# Shaping a nanobody against a GntR family regulator

The target is a GntR family transcriptional regulator from Actinomycetes, possibly just one domain of it. The site spans helices and neighbouring loops, mixing hydrophobic side chains, charges and exposed backbone.

Target sequence: MLRIERLRLASGEPMAIETTHLSARRFPGLRGVLASCPSLYTALAEVYGVRLSSADETIETSLSTPREAALLATDVGLPMLLMSRHSRDAEGAPVEWVRSVYRGSRYKFVATLRRPAVWGA

Starting nanobody: QVQLVESGGGLVQAGGSLRLSCAASGFTISKKLAHWYRQAPGKEREWVAAINPDGDKTHYADSVKGRFTISRDNAKNTVYLQMNSLKPEDTAVYYCNVRRAKSPGVGLNYWGQGTQVTVSA

Predicted complex (target, then binder):
């Protein structure tokens, strides 16, 4: 199992701590690839031929820990969005499990809900 | 049946060049990604280079960038690694890898048995 932790920036400021878990067997040498190609999804598509098709995502709230506060340049005990995502390829095979902690003051989740026409789109 | 066979390894003095070949049999490489990896004694296998199916996008590890060139000839069903300005640190078994992403149990991820490259000081 590969575990990759990244600090995500927005306009140069820390926004999220993203922890990605992937198969070492399916993605051999991914750490070296990411040193040359920092975009994970670009690396998966261009180097490994894997494109994400679907995901199950859970969104919860939490309070920042001392480590999260330090990494995100914010205070301990402030609101965070805790996101957990299990992504799959077009064949339904697991590709990644991602856990992300976002600064609640700097991130919002937006969804548009529409009445299904025929089959839940 | 299905095989990848590396060749072109050998003993060379520092500053020299070698060209590795990776010939596929039992399947075609024309729509697949190809990689070179290497493993030195006592070290983990490391990624060296990648090339897309059309041959117009390449990626290299920082340690070989500017010295190594990955290429492919889809009509000959073969992948190449041109290694110039070789250093003793390049000494390793070199492995070819050809892949596409599929669900578990259907994924195609082929490895060769490797070819030894030894660079003497």
């Amino acid at each position: 199992m590969l575990r990759i932790e990244r600090l995500r920036l927005a306009s140069g400021e820390p926004m999220a701590i993203e922890t990605t878990h992937l198969s070492a067997r399916r993605f051999p040498g991914l750490r070296g690839v990411l040193a040359s190609c920092p975009s994970l999804y670009t690396a998966l598509a261009e180097v490994y031929g894997v494109r994400l098709s679907s995901a199950d995502e859970t969104i919860e709230t939490s309070l920042s820990t001392p480590r999260e506060a330090a990494l995100l340049a914010t205070d301990v005990g402030l609101p965070m969005l805790l996101m957990s995502r299990h992504s799959r390829d077009a064949e339904g095979a697991p590709v990644e499990w991602v856990r992300s902690v976002y600064r609640g003051s700097r991130y919002k989740f937006v969804a548009t809900l529409r009445r299904p026409a025929v089959w839940g789109a | 049946q299905v095989q990848l066979v590396e060749s072109g390894g050998g003993l060379v003095q520092a500053g020299g060049s070698l060209r590795l070949s990776c010939a596929a049999s039992g399947f075609t490489i024309s729509k697949k990604l190809a990689h070179w990896y290497r493993q030195a004694p006592g070290k983990e296998r490391e990624w060296v280079a990648a090339i897309n199916p059309d041959g117009d996008k390449t990626h290299y590890a920082d340690s070989v960038k500017g010295r190594f060139t990955i290429s492919r000839d889809n009509a000959k069903n073969t992948v190449y690694l041109q290694m110039n300005s070789l250093k003793p640190e390049d000494t390793a078994v070199y492995y070819c890898n050809v892949r596409r992403a599929k669900s578990p149990g259907v994924g195609l991820n082929y490895w060769g048995q490797g070819t030894q490259v030894t660079v003497s000081a």

Numbering runs sequentially along each chain, without an antibody scheme. All structures and binding outcomes here are computed, not measured. Each mutant is built from and compared with the working design, the best so far. Substituted residues belong to the binder, and their contact partners to the target.

## 1. K57L, R99H, K102L, S103P

In CDR3, Arg99 hydrogen-bonds to the target's Arg26 backbone and rests against Tyr48, Lys102 has no lasting partner, and Ser103 grazes Asp89 and Glu91. In CDR2, Lys57 brushes Glu46. Does this mutant gain or lose affinity?

It is predicted to lose a great deal, and no reliable pose emerges. Three positive charges disappear and proline constrains the loop, but these effects cannot be separated.

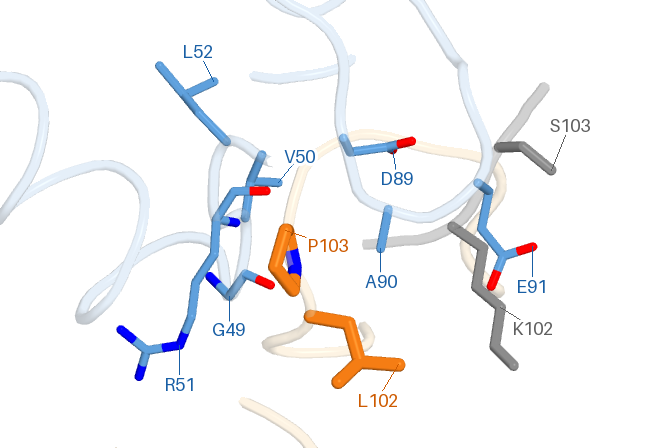
K102L and S103P near target Gly49, Val50 and Glu91, with old side chains gray, new ones orange and target residues blue. Each close-up shows one of several predicted models, with close polar atoms joined by dashes; the description keeps to bonds found in a majority of the models.

## 2. A50T, R99K, S103I, P104L

Binder Ala50 lightly touches target Val47, and Pro104 has no regular contact. Arg99 still meets Arg26 and Tyr48, with Ser103 near Asp89 and Glu91. Is this change favourable?

No, it is computed to be strongly unfavourable, leaving the binding mode uncertain. Three positions grow bulkier, so crowding is possible.

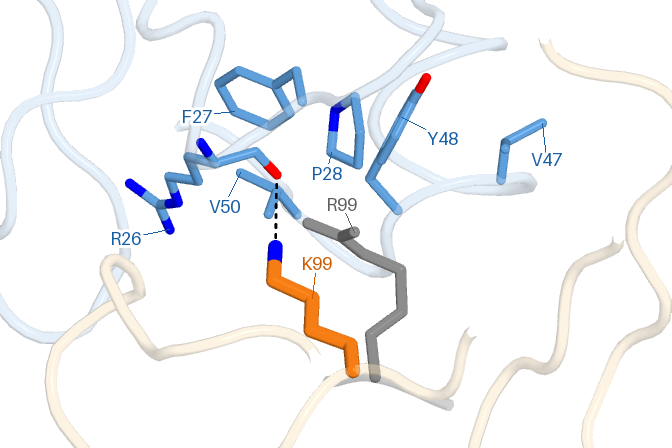
R99K beside target Arg26, Pro28 and Tyr48.

## 3. K102H

Binder Lys102 holds nothing steadily. True or false: a histidine mutant binds about equally well?

False; it is predicted to bind better. His102 bonds through its backbone to target Arg26, hydrogen-bonds to the Gly49 backbone and lies against Val50, while binder Ala101 now meets Gly49. The shorter side chain probably lets CDR3 settle onto the target. K102H is carried forward.

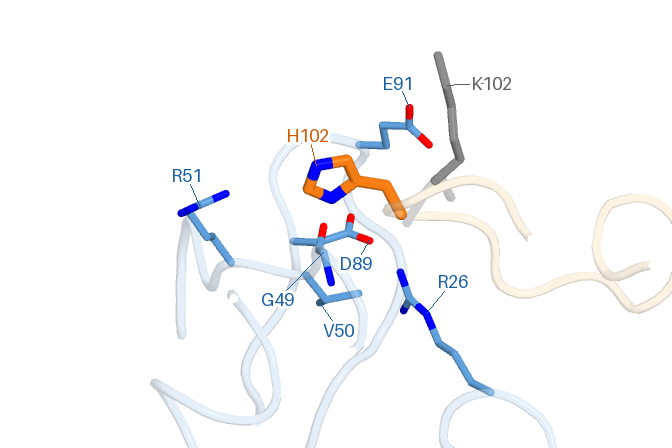
K102H among target Arg26, Gly49 and Val50.

## 4. H59L, H102V, P104L, V106A

Binder His59 hydrogen-bonds to target Glu46 and touches Val47. His102 engages Arg26, Gly49 and Val50, Pro104 skims Arg26 and Ala93, and Val106 leans on Arg25. Is the target now held more firmly?

No, far less firmly in the model, which finds no convincing pose. Leucine and valine cannot make histidine's side-chain hydrogen bonds, which may contribute.

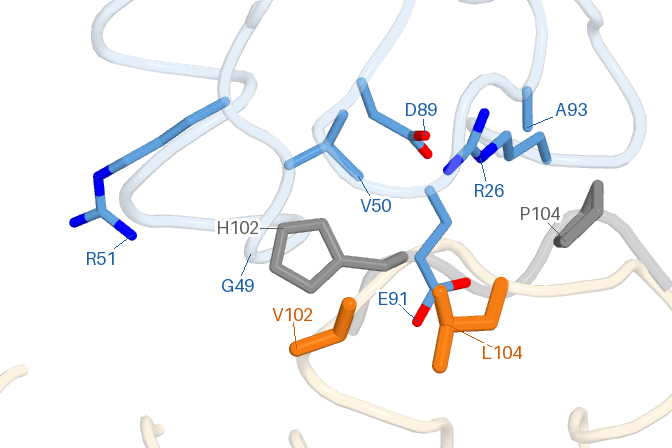
H102V and P104L near target Arg26, Gly49 and Ala93.

## 5. L33Y, H102G, S103A, N109E

Leu33, in CDR1, sits against target Tyr48. His102 bridges Arg26 and Gly49, while Ser103 and Asn109 just reach Arg26 and Arg25, respectively. Does this mutant bind more tightly?

Yes, tighter binding is predicted. Tyr33 covers target Glu46 through Gly49, and Gly102 bonds to Arg26 and Gly49 using backbone alone. Ala103 still grazes Arg26, and Glu109 has no steady partner. Binder Ala50 now presses on Val47, and Lys57 on Glu46. The broad ring and flexible glycine plausibly improve the fit, though neither is tested alone. All four substitutions are kept.

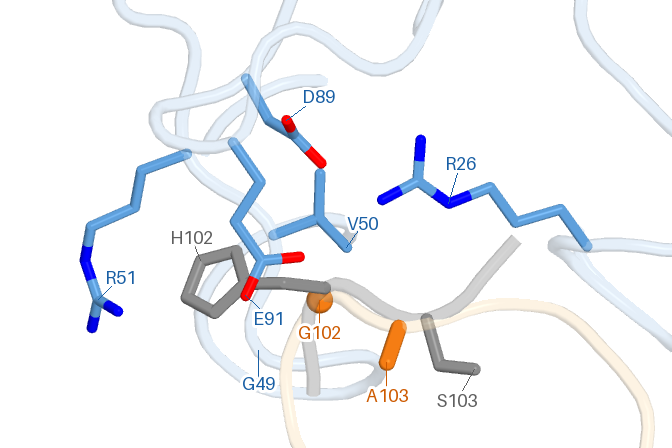
H102G and S103A near target Arg26 and Gly49.

## 6. A50I

Binder Ala50 nestles against target Val47. What is the verdict on isoleucine here?

Unfavourable: predicted binding is much weaker. The pose shifts, and Ile50 meets Tyr48 instead. Despite some new contacts, binder His35 loses its hydrogen bond to the Val47 backbone, and Tyr33 leaves Glu46 and Val47. This single substitution suggests there is little spare room.

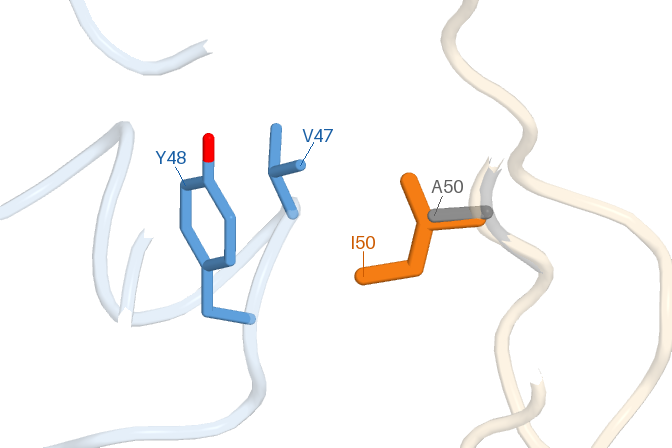
A50I beside target Val47 and Tyr48.

## 7. H35I, A50S, H59D, G102R

Binder His35 hydrogen-bonds to the target's Val47 backbone, and Ala50 touches that residue. His59 bonds to Glu46, and Gly102 to Arg26 and Gly49. Is affinity gained or lost?

Much is predicted to be lost, with no dependable pose. Isoleucine cannot replace the His35 bond, and Asp59 might repel target Glu46.

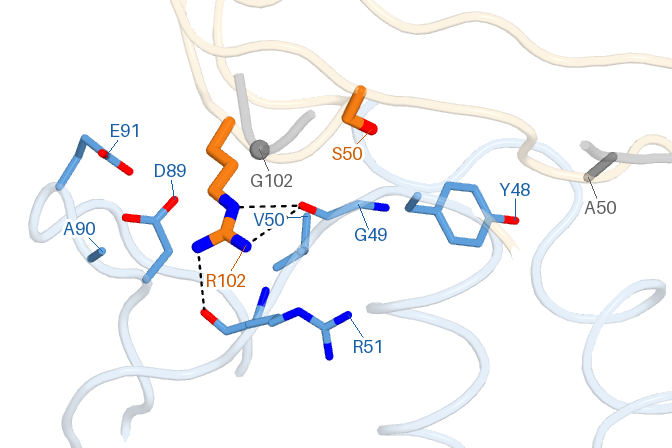
G102R and A50S with target Tyr48, Gly49 and Glu91.

## 8. P104L

Binder Pro104 now rests on target Arg26. Is leucine a favourable replacement?

It is computed to be neutral. Leu104 touches the same arginine, suggesting that either nonpolar side chain serves. The working design keeps proline.

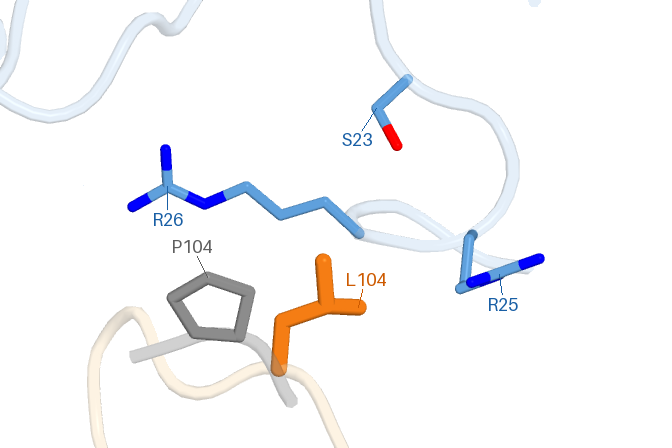
P104L near target Arg25 and Arg26.

## 9. K57N, G102Y

Binder Lys57 forms a salt bridge with target Glu46, and the Gly102 backbone bonds to Arg26 and Gly49. True or false: this mutant binds about as well?

False; it is predicted to bind far worse, without a trustworthy pose. Asparagine gives up the charge pair, and tyrosine may be too large where histidine and glycine fit. Either could be responsible.

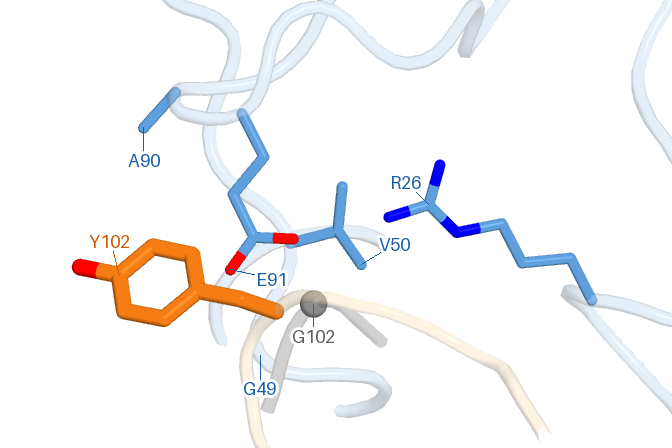
G102Y near target Arg26, Gly49 and Val50.

## 10. P104L, L108D

Binder Pro104 contacts target Arg26, while Leu108 has no consistent partner. Does this pair hold the target more firmly?

Yes, more firmly, by prediction. Leu104 stays on Arg26, and Asp108 finds no stable contact. Since P104L alone is neutral, the gain points to L108D, by itself or in combination, although the contacts do not explain it. Both join the working design.

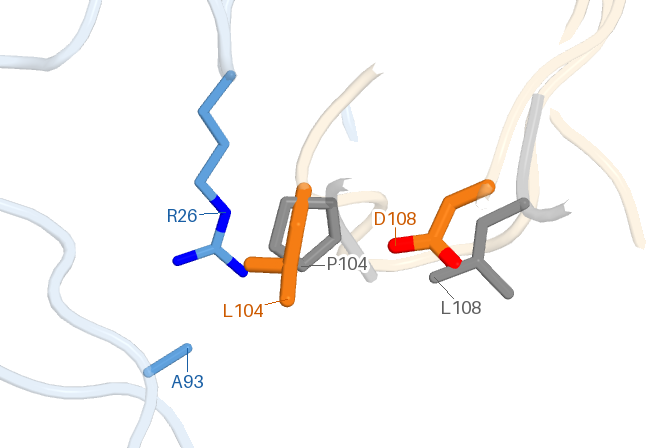
P104L and L108D with target Arg26 and Ala93.

## 11. Y33P, L104R

Binder Tyr33 spans target Glu46 through Gly49, and Leu104 lies on Arg26. Does this mutant bind more tightly?

No, modelled binding is far weaker, and its placement is unresolved. Proline lacks tyrosine's reach, and Arg104 could put like charges together.

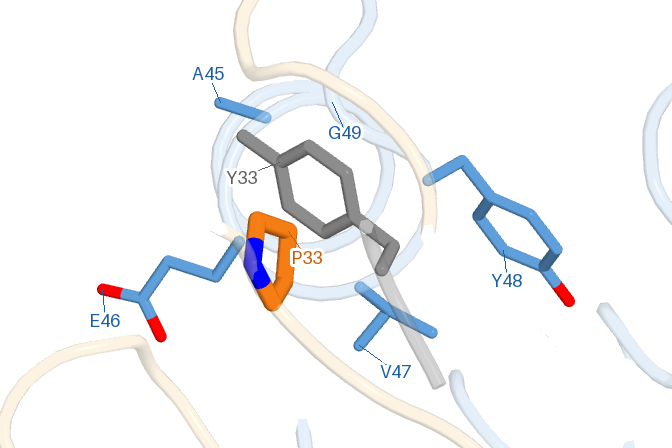
Y33P facing target Glu46 through Gly49.

## 12. R99N, R100N, G102D, L104W

Binder Arg99, Gly102 and Leu104 converge on target Arg26. Gly102 also pairs with the Tyr48 and Gly49 backbone, and Arg100 forms a salt bridge with Glu91. What is the verdict?

Much weaker predicted binding, with no credible pose. Removing two positive charges and adding a negative one may suit the target's nearby Asp89 and Glu91 poorly.

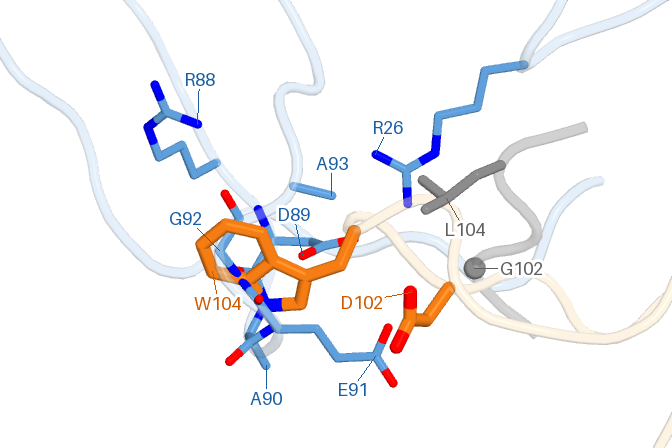
L104W and G102D near target Arg26, Asp89 and Glu91.

## 13. H59Q, R99K, G102L, A103S

Binder His59 bonds to target Glu46 and touches Cys37 and Val47. Arg99, Gly102 and Ala103 all hydrogen-bond to Arg26. Does affinity rise or fall?

It falls sharply in the prediction, and no clear pose remains. Three substitutions look conservative, but leucine at 102 could disturb the close backbone approach; none is isolated.

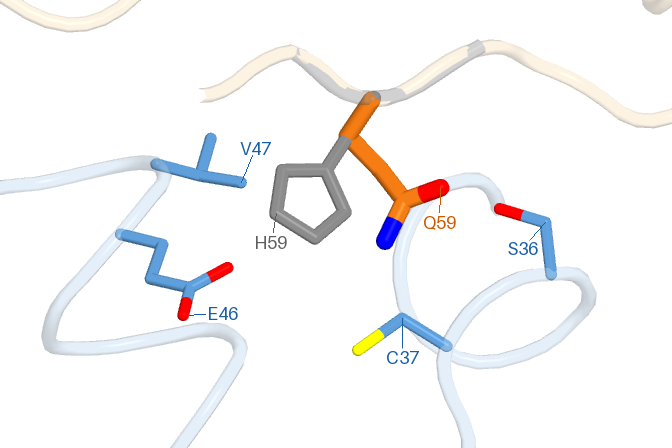
H59Q among target Cys37, Glu46 and Val47.

## 14. Y33M, H35L, A50I, A101E

Binder Tyr33, His35 and Ala50 surround target Val47, and Ala101 touches Gly49. Is this set favourable?

No, it is predicted to be very unfavourable, with no settled pose. A50I is already costly alone in an earlier design, and losing the His35 hydrogen bond may add to the cost.

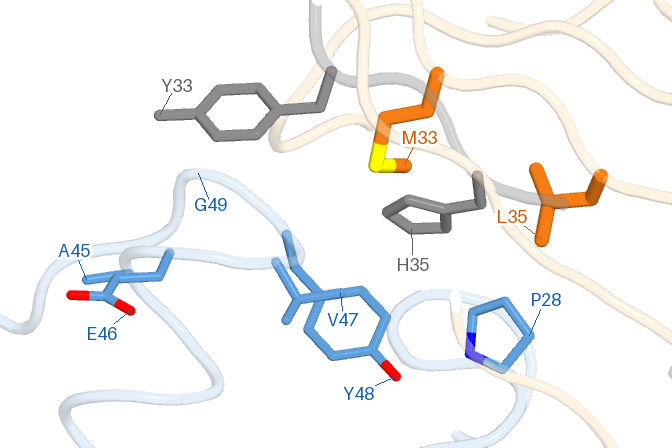
Y33M and H35L near target Glu46, Val47 and Tyr48.

## 15. Y33V, R99Q

Binder Tyr33 covers target Glu46 through Gly49. Arg99 bonds to the Arg26 backbone and lies against Pro28. True or false: binding stays about equal?

False; computed binding is far worse, and the pose is doubtful. Both replacements are shorter and may fall short of their partners.

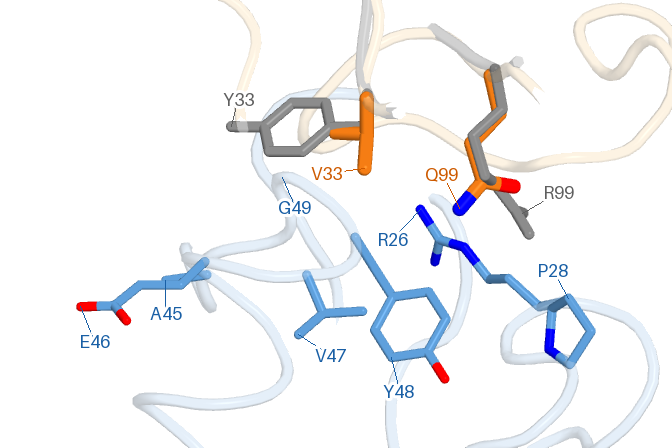
Y33V and R99Q with target Arg26, Pro28 and Glu46 through Gly49.

## 16. R99K, R100G

Binder Arg99 holds target Arg26 and Pro28, while Arg100 pairs with Glu91. Is the target bound more firmly?

No, less firmly, the model predicts. Lys99 keeps the Arg26 bond but loses Pro28, and Gly100 merely brushes Tyr48. Binder Gly102 loses its bonds to Arg26 and Tyr48, while Ala103 and Leu104 reach Asp89 and Ala93. These new contacts apparently cannot repay the lost salt bridge and backbone bonds.

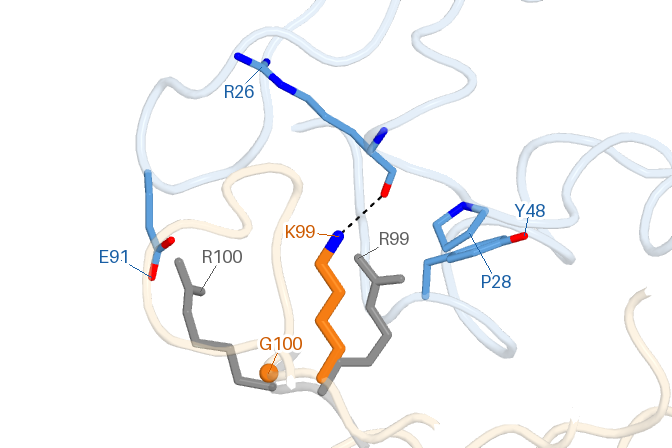
R99K and R100G near target Arg26, Pro28 and Glu91.

## 17. Y33R, H35S, K57R, L104N

Binder Tyr33 and His35 clasp target Val47 and Tyr48, Lys57 touches Glu46, and Leu104 touches Arg26. Does this mutant bind more tightly?

No, predicted binding is weaker. Arg57 makes a salt bridge with target Glu46, and Asn104 meets Arg26 and Ala93. Arg33 bonds to the Glu46 backbone but approaches the like-charged target Arg51, while Ser35 scarcely reaches Val47. Repulsion and lost packing probably outweigh the added polar contacts.

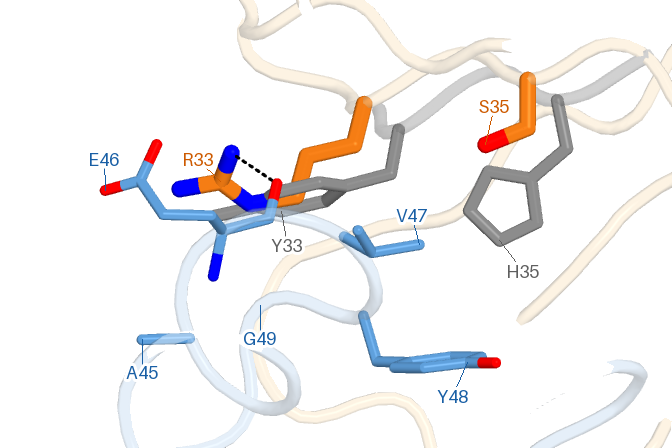
Y33R and H35S facing target Glu46 through Gly49.

## What this target wants

The best design overall is mutant 10, which differs from the start by L33Y, K102G, S103A, P104L, L108D and N109E. It is predicted to bind far better than the start, with moderate confidence in its interface.

Final sequence: QVQLVESGGGLVQAGGSLRLSCAASGFTISKKYAHWYRQAPGKEREWVAAINPDGDKTHYADSVKGRFTISRDNAKNTVYLQMNSLKPEDTAVYYCNVRRAGALGVGDEYWGQGTQVTVSA

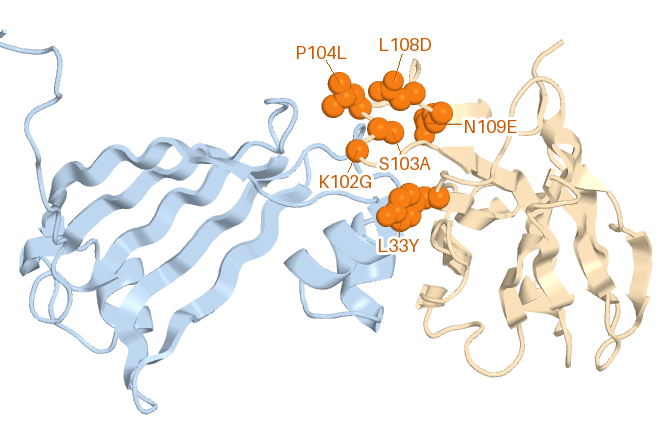
The final complex, with the target pale blue, the binder pale orange and side chains that differ from the start as orange spheres.

The predictions favour enclosing the target's Glu46 to Gly49 stretch with a broad ring at binder position 33, hydrogen-bonding histidines at 35 and 59, a small residue at 50 and a positive one at 57. The binder's framework contributes through Tyr37 on target Pro28, Trp47 on Gly29, Gly32 and Val33, and Tyr60 on Ser36, though these positions are never varied.

In CDR3, they favour arginines at 99 and 100, reaching the target's Arg26 backbone and Glu91, and glycine or histidine at 102, bonding to Arg26 and Gly49. Position 104 accepts proline or leucine. Aspartate at 108 appears helpful without a steady contact.

The clearest thing to avoid is bulk at binder position 50. Replacing the histidines at 35 and 59, shortening the arginines or putting a positive charge at 33 also looks costly, but that evidence comes only from combined substitutions.